Design review of a minibinder against a Bacteroides lipocalin-like domain-containing protein

Target sequence: MKRNLVYLLMLVCSVTLFTGCSDDDDDKVNPFGTYAGTLDVVLTTLGDEPIPFQSSESVQLIKGSSDTNFSFLLKNLILNPGADGAMPIGHINIDNIDLVSVKDGEYTFTKKISNLTIAAGDKAGIDKDGWMGPTLGVLYPAGIPVELEGTIKGNKVTVNLKIVLEDMMDIAVKFAGTK

Starting binder sequence: SKEEELREKLNILKTNANRLEKVNGSLGPTKYTKEIEETVKEIKRLADIGKEDNLEEAKELIILLYELVKRAIRAQ

Folding the sequences together gives this model.
Amino acid sequence: MKRNLVYLLMLVCSVTLFTGCSDDDDDKVNPFGTYAGTLDVVLTTLGDEPIPFQSSESVQLIKGSSDTNFSFLLKNLILNPGADGAMPIGHINIDNIDLVSVKDGEYTFTKKISNLTIAAGDKAGIDKDGWMGPTLGVLYPAGIPVELEGTIKGNKVTVNLKIVLEDMMDIAVKFAGTK
Amino acid sequence: SKEEELREKLNILKTNANRLEKVNGSLGPTKYTKEIEETVKEIKRLADIGKEDNLEEAKELIILLYELVKRAIRAQ
Repeated sequence: MKRNLVYLLMLVCSVTLFTGCSDDDDDKVNPFGTYAGTLDVVLTTLGDEPIPFQSSESVQLIKGSSDTNFSFLLKNLILNPGADGAMPIGHINIDNIDLVSVKDGEYTFTKKISNLTIAAGDKAGIDKDGWMGPTLGVLYPAGIPVELEGTIKGNKVTVNLKIVLEDMMDIAVKFAGTK
Repeated sequence: SKEEELREKLNILKTNANRLEKVNGSLGPTKYTKEIEETVKEIKRLADIGKEDNLEEAKELIILLYELVKRAIRAQ
């Protein structure tokens, strides 16, 4: 297991600004829903330093076939150091993820697939045919390998997502948010 | 048909190259500006020809184009 994976999971818990009780509400929070927060994206190629991007985004954990199964949806992923969206990717949708209970109000999940298809996004101001998703479908007709993992504690989620574009780039996504 | 699928794939690459050309313009000048412009132009030329061999060449160029854009972002 890579040391960086454990390290990334621990970064989520860095802020507490109020005195008094902590941990008091996490036994009642539904883990499914829309979390709003910060998306940290790093583009990596061999031999070059990574290029980081950060944005405010939402992710959705959508209840699947049971209370222990869900779909992950990150809509309108855009890789951009500037305001206008330099590389609009599309929708990252990963189905059939098992939710594992660790203890009171705390869950983990892990999913690996080899056949991700990235749909064009639907964000206003970006034409349907300007999204990389369809281009990636042309480049990778068998689909794209992706690794997903995360932790839910109360109303907070962390997600680590790695998208592997062979001979092109790796996209490392780290999300931290609340609902 | 295979001819329609080929045309659709080439059009997807052409459209994405046009987007990356706009990105190149929005970054301001970098040492990659002209190489990006030339790569976009060649992808468009290949897409307009529209043969199977042009698809494979265009795929290679779109990968190069993304690398150049990444380098341009970094150089800024």

The site centered on a target helix carrying M132, P134, T135, V138 and L139, with M168 on a nearby strand. Around this largely nonpolar patch lay the target's T45 and the acidic D48, E49, D84 and D129. The 76-residue binder met the site with its first and third helices. All structures and outcomes here were computed, and none was measured.

1. R19→K replaced a binder arginine in helix 1 that hydrogen-bonded to the backbone of target D84 and G85 and rested against P88. Predicted binding was greatly reduced relative to the start, and no reliable pose emerged. Lysine kept the charge, so the broad, flat end of arginine may have mattered more than charge alone.

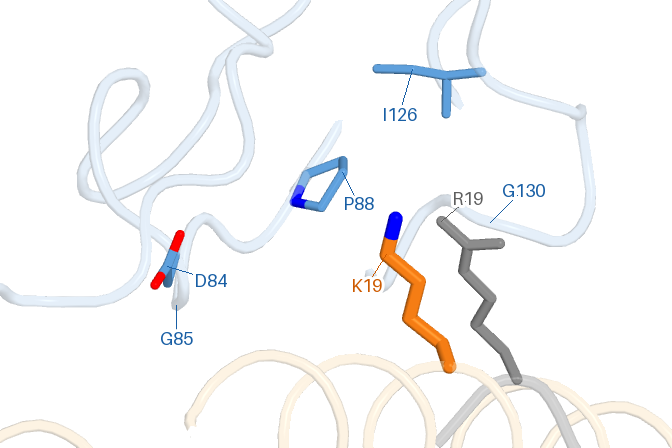
R19→K is shown with the old side chain in gray, the new one in orange, and target D84, G85, P88, I126 and G130 in blue. Only one of the repeated predictions is pictured each time, with dashes for its possible hydrogen bonds; the text follows the consensus of the predictions, so the two can differ.

2. L55→F enlarged a helix 3 residue that only grazed target V138. The design came out far behind the start in the prediction. The ring packed against V138, but binder R19 lost its hydrogen bond to target G85, and binder V23 and Y66 left target A86 and M87, respectively. Extra bulk here probably disturbed the fit elsewhere.

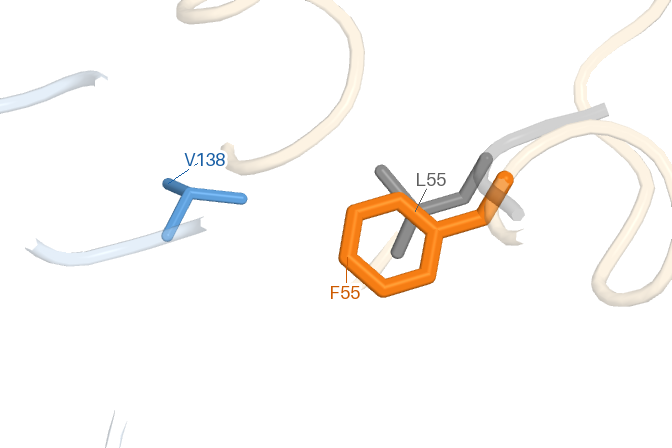
L55→F is shown beside target V138.

3. K9→L removed the charge from a helix 1 side chain lying against target V138. The replacement was computed to be unfavorable. Leucine still touched V138, so the contacts did not explain the loss.

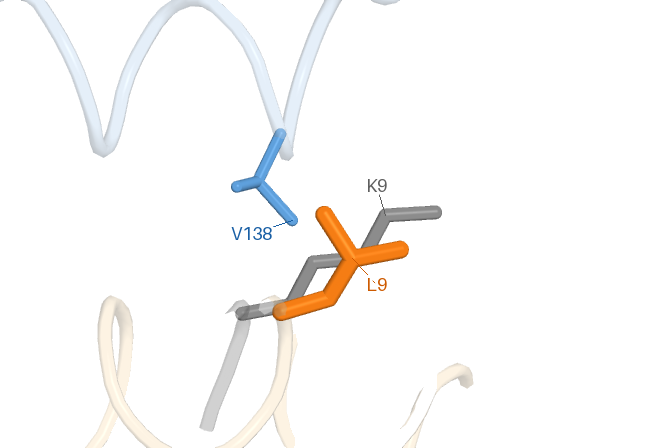
K9→L is shown with target V138.

4. K59→L made the same exchange in helix 3, where the lysine lay across target V138 and L139. It was predicted to impair binding severely, and the binder could not be placed with confidence. Lysine's long stem may have covered these nonpolar residues in a way that shorter, branched leucine could not.

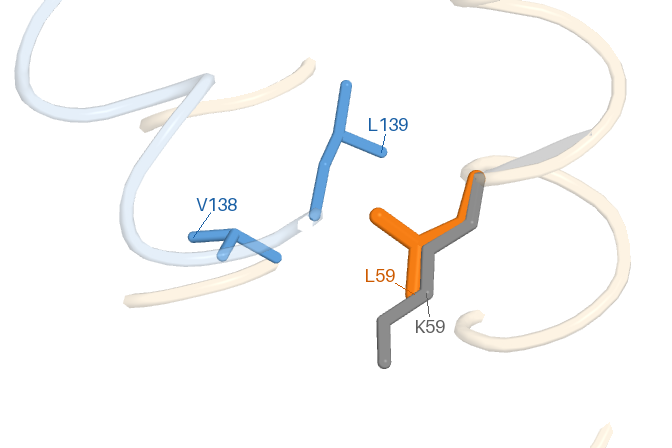
K59→L is laid onto the earlier pose, beside target V138 and L139.

5. R74→M replaced an arginine near the end of helix 3 that formed a salt bridge with target E49 and touched I51. Predicted binding was sharply reduced. The binder adopted a different pose, with methionine against target D129. Losing the salt bridge may have contributed in this sequence, though the contacts did not establish the cause.

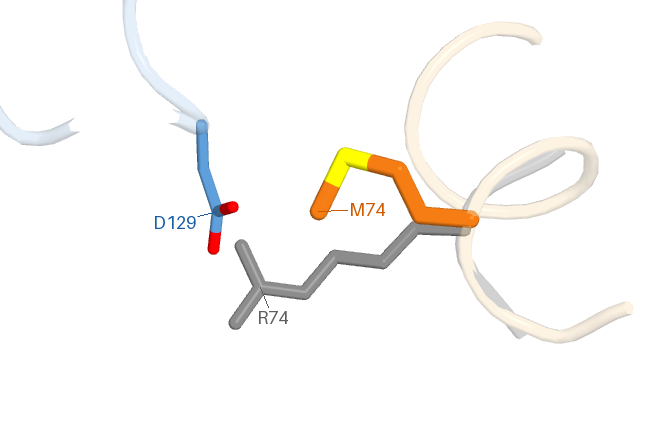
R74→M is shown near target D129, with the old binder laid onto the new pose.

6. K70→H changed a helix 3 lysine that hydrogen-bonded to target T45 and packed against T45 and I51. This was computed to be strongly unfavorable. The binder sat differently, with histidine touching target M132 and T135 and hydrogen-bonding to T135 and the D129 backbone. A short, mostly neutral ring probably could not replace lysine's reach and charge at the original location.

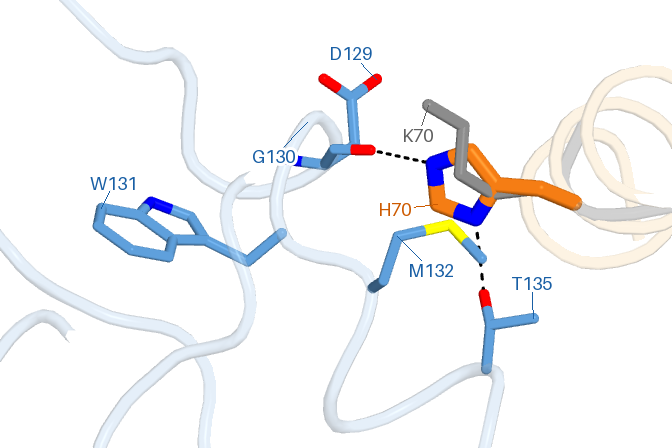
K70→H is shown with target D129, M132 and T135, the old binder laid onto the new pose.

7. I12→A trimmed a helix 1 residue nestled against target P134, T135 and V138. The design fell far behind in the prediction and had no dependable pose. A lone methyl group was likely too small to cover this face of the target helix.

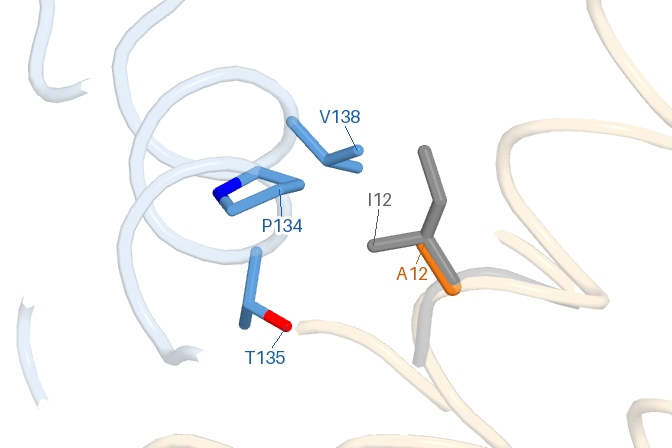
I12→A is laid onto the earlier pose, facing target P134, T135 and V138.

8. Y66→D put a short acid in place of the helix 3 tyrosine that lay among target M87, M132 and M168. Predicted binding was greatly reduced, with the binder's placement left uncertain. Methionines pack well around aromatic rings, and a carboxylate would probably be costly to bury among them.

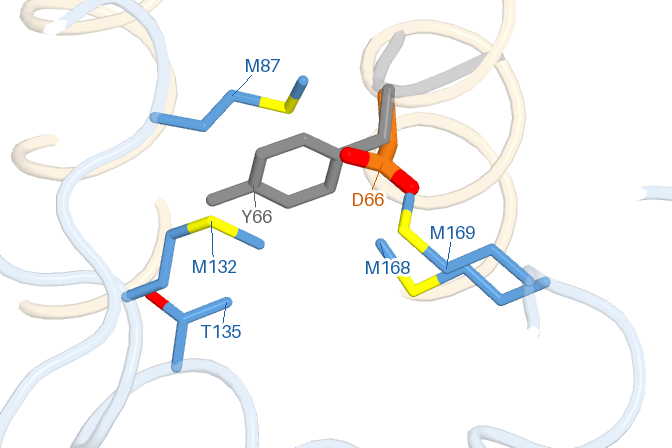
Y66→D is laid onto the earlier pose, among target M87, M132 and M168.

9. L13→Q introduced an amide where the helix 1 leucine touched target T135 and V138. The replacement was predicted to impair binding heavily, and no convincing complex formed. Glutamine likely shed water at this nonpolar contact without gaining hydrogen bonds in return.

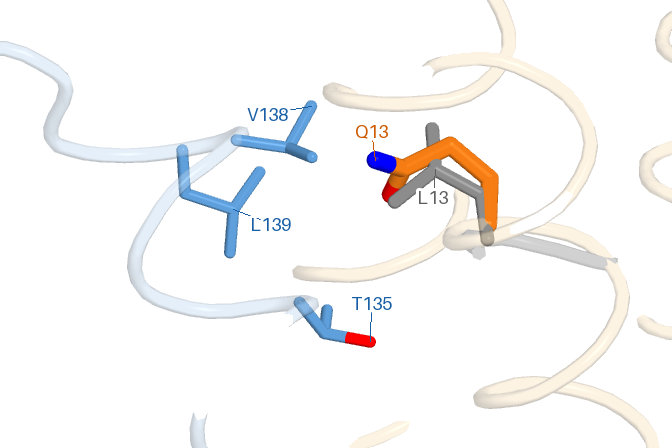
L13→Q is laid onto the earlier pose, next to target T135, V138 and L139.

10. Y66→I exchanged the binder's ring among target M87, M132 and M168 for a branched aliphatic side chain. It was computed to be highly unfavorable and gave no reliable pose. Nonpolar character alone seemed insufficient, perhaps because isoleucine lacked tyrosine's length and flat face.

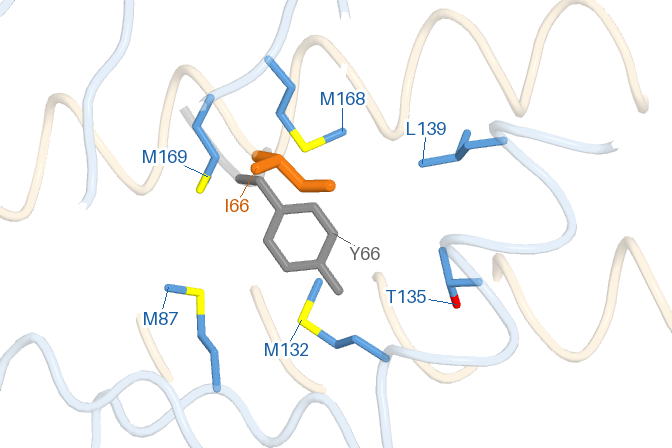
Y66→I is shown with target M87, M132, T135 and M168.

11. Y66→R offered the same target methionines a long, positively charged side chain. This design came out far behind the start in the prediction. In a different pose, arginine hydrogen-bonded to the backbone of target V138 and lay against L139 and P141. The methionine patch apparently suited a neutral ring better than either charge.

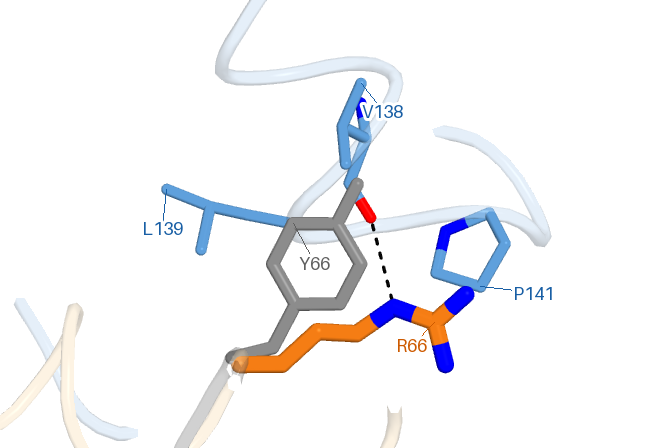
Y66→R is shown with target V138, L139 and P141, the old binder laid onto the new pose.

12. I62→W placed a large ring at a helix 3 position that touched target L139. Predicted binding was greatly reduced, and no pose could be trusted. Tryptophan may have been too bulky to let the binder settle against the target helix. The start remained the best design so far.

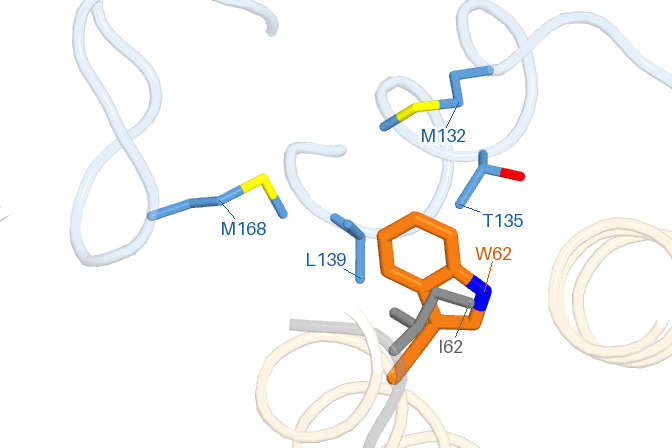
I62→W is shown with target M132, T135, L139 and M168.

13. I62→T put a smaller, partly polar residue at that same contact with target L139. Predicted binding was greatly improved, and this became the best design so far. Threonine kept the L139 contact while the pose shifted, bringing binder Y66 against target T135 and binder I73 against target G85. Binder R19 lost its hydrogen bond to G85, and binder V23 and I63 left target A86 and M168, respectively. The smaller branched side chain probably allowed a better overall seating.

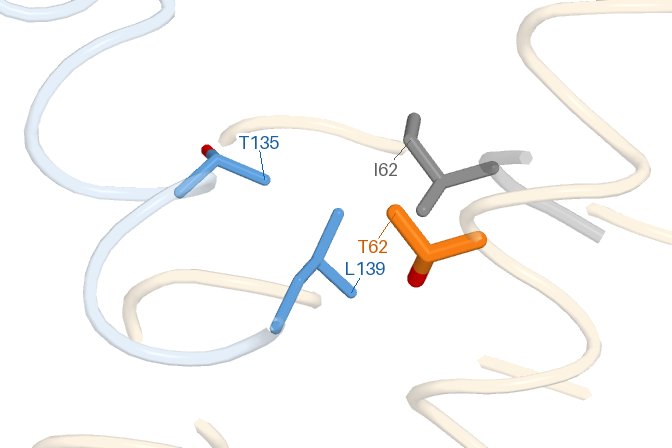
I62→T is shown beside target T135 and L139.

14. Y66→E, made with I62→T carried forward, replaced the binder ring that now touched target M132, T135 and M168. It was predicted to impair binding severely, and the binder found no well-defined position. Although longer than aspartate, glutamate likely posed the same problem of charge on a largely nonpolar surface.

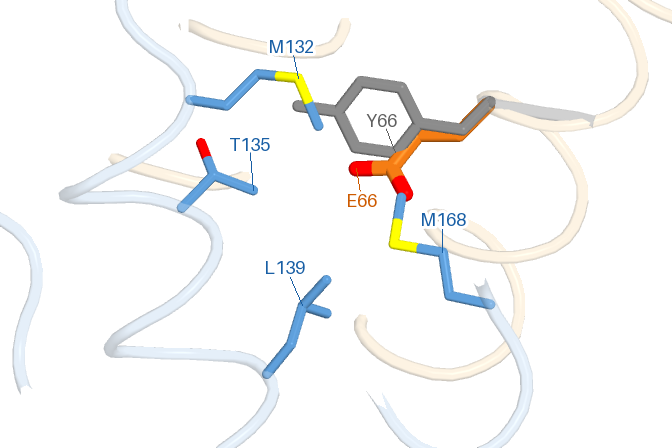
Y66→E is laid onto the earlier pose, with target M132, T135, L139 and M168.

15. K70→F removed a binder lysine that now hydrogen-bonded to target T45, formed a salt bridge with D48 and touched D84. The prediction put it far behind the best design so far. The pose changed, and phenylalanine lay on target M132, T135 and L139. As with histidine, losing lysine's polar anchor probably let the ring move to the target helix.

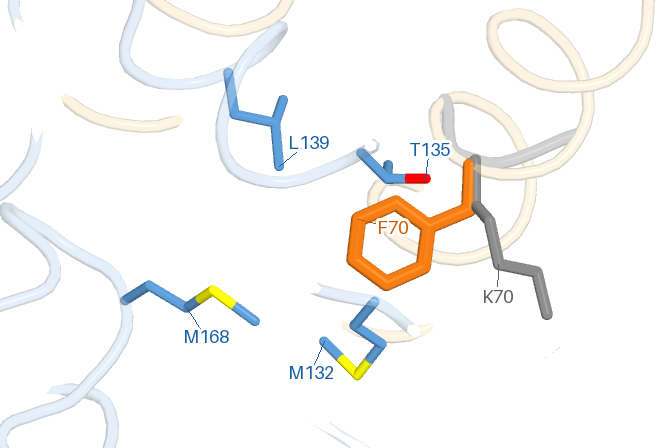
K70→F is shown with target M132, T135, L139 and M168, the old binder laid onto the new pose.

16. R19→Y replaced the helix 1 arginine, which in the shifted pose only rested against target G130. Predicted binding was improved, making I62→T + R19→Y the best design so far. Tyrosine kept the G130 contact and also packed against target D127 and D129. With arginine's backbone hydrogen bonds already gone, a broad ring probably added coverage at little cost.

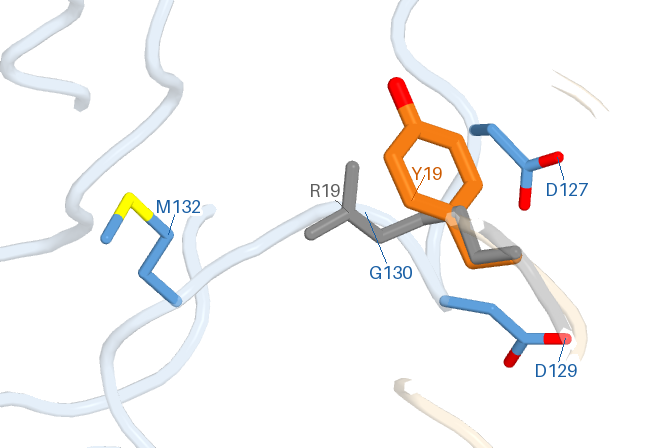
R19→Y is shown with target D127, D129, G130 and M132.

17. R74→L, added to I62→T + R19→Y, removed a binder arginine that now formed salt bridges with target D48 and D84. Predicted binding was essentially unchanged, and the replacement was not kept. Leucine packed against target I51 and P81. Binder K70 gained packing on target T45 and binder I73 on target P81 and G82, while both left D84. The new packing seemed to offset the lost salt bridges.

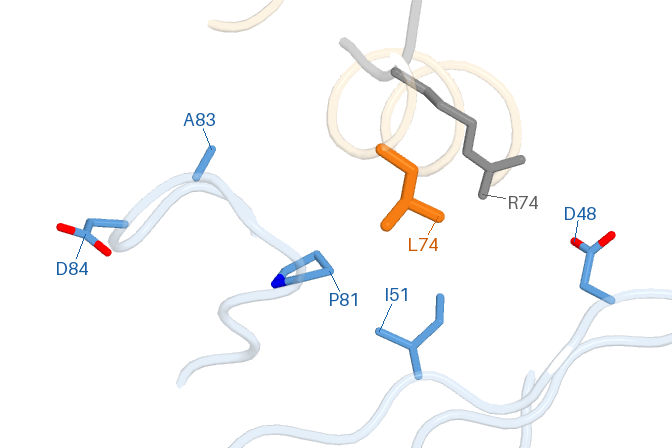
R74→L is shown with target D48, I51, P81 and D84.

18. R74→I exchanged the same arginine, paired with target D48 and D84, for isoleucine. The design came out about level in the prediction, so arginine stayed. Isoleucine touched target I51 and the pose shifted. Binder Y19 hydrogen-bonded to the backbone of target A86, and binder I63 and K70 reached target M168 and M87, respectively. Binder K70 and I73 left target D84, and I73 also left G85. Gains and losses apparently balanced.

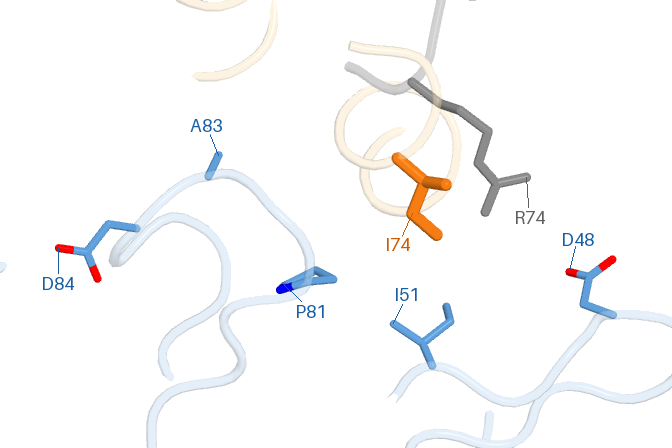
R74→I is shown with target D48, I51, P81 and D84.

The best design overall was I62→T + R19→Y, which came out far ahead of the start in the prediction and had a confidently modelled interface.

Final binder sequence: SKEEELREKLNILKTNANYLEKVNGSLGPTKYTKEIEETVKEIKRLADIGKEDNLEEAKELTILLYELVKRAIRAQ

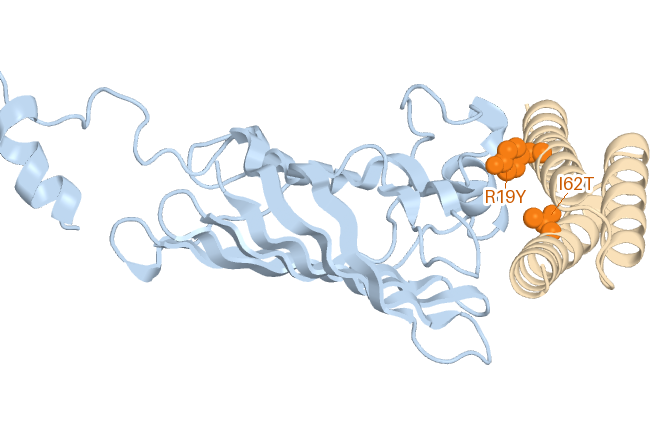
The final complex is shown with the target in pale blue, the binder in pale orange, and the side chains that differ from the start as orange spheres.

The predictions favored a binder that covered the target helix from P134 to L139 with nonpolar I12 and L13 and the long stems of K9 and K59. They favored tyrosine at binder position 66, against target M132, T135 and M168, over every acidic, basic or aliphatic alternative tried. Small threonine did best at binder position 62, and with it in place, tyrosine at 19 suited target D127, D129 and G130.

At the acidic edge, the predictions favored binder K70, reaching target T45 and D48. Binder position 74 accepted arginine, leucine or isoleucine in the final sequence, although methionine fared much worse in the starting one. Elsewhere on the binder, the modelling argued against rings at 55, 62 and 70, alanine at 12, glutamine at 13, lysine at 19, and leucine at 9 or 59.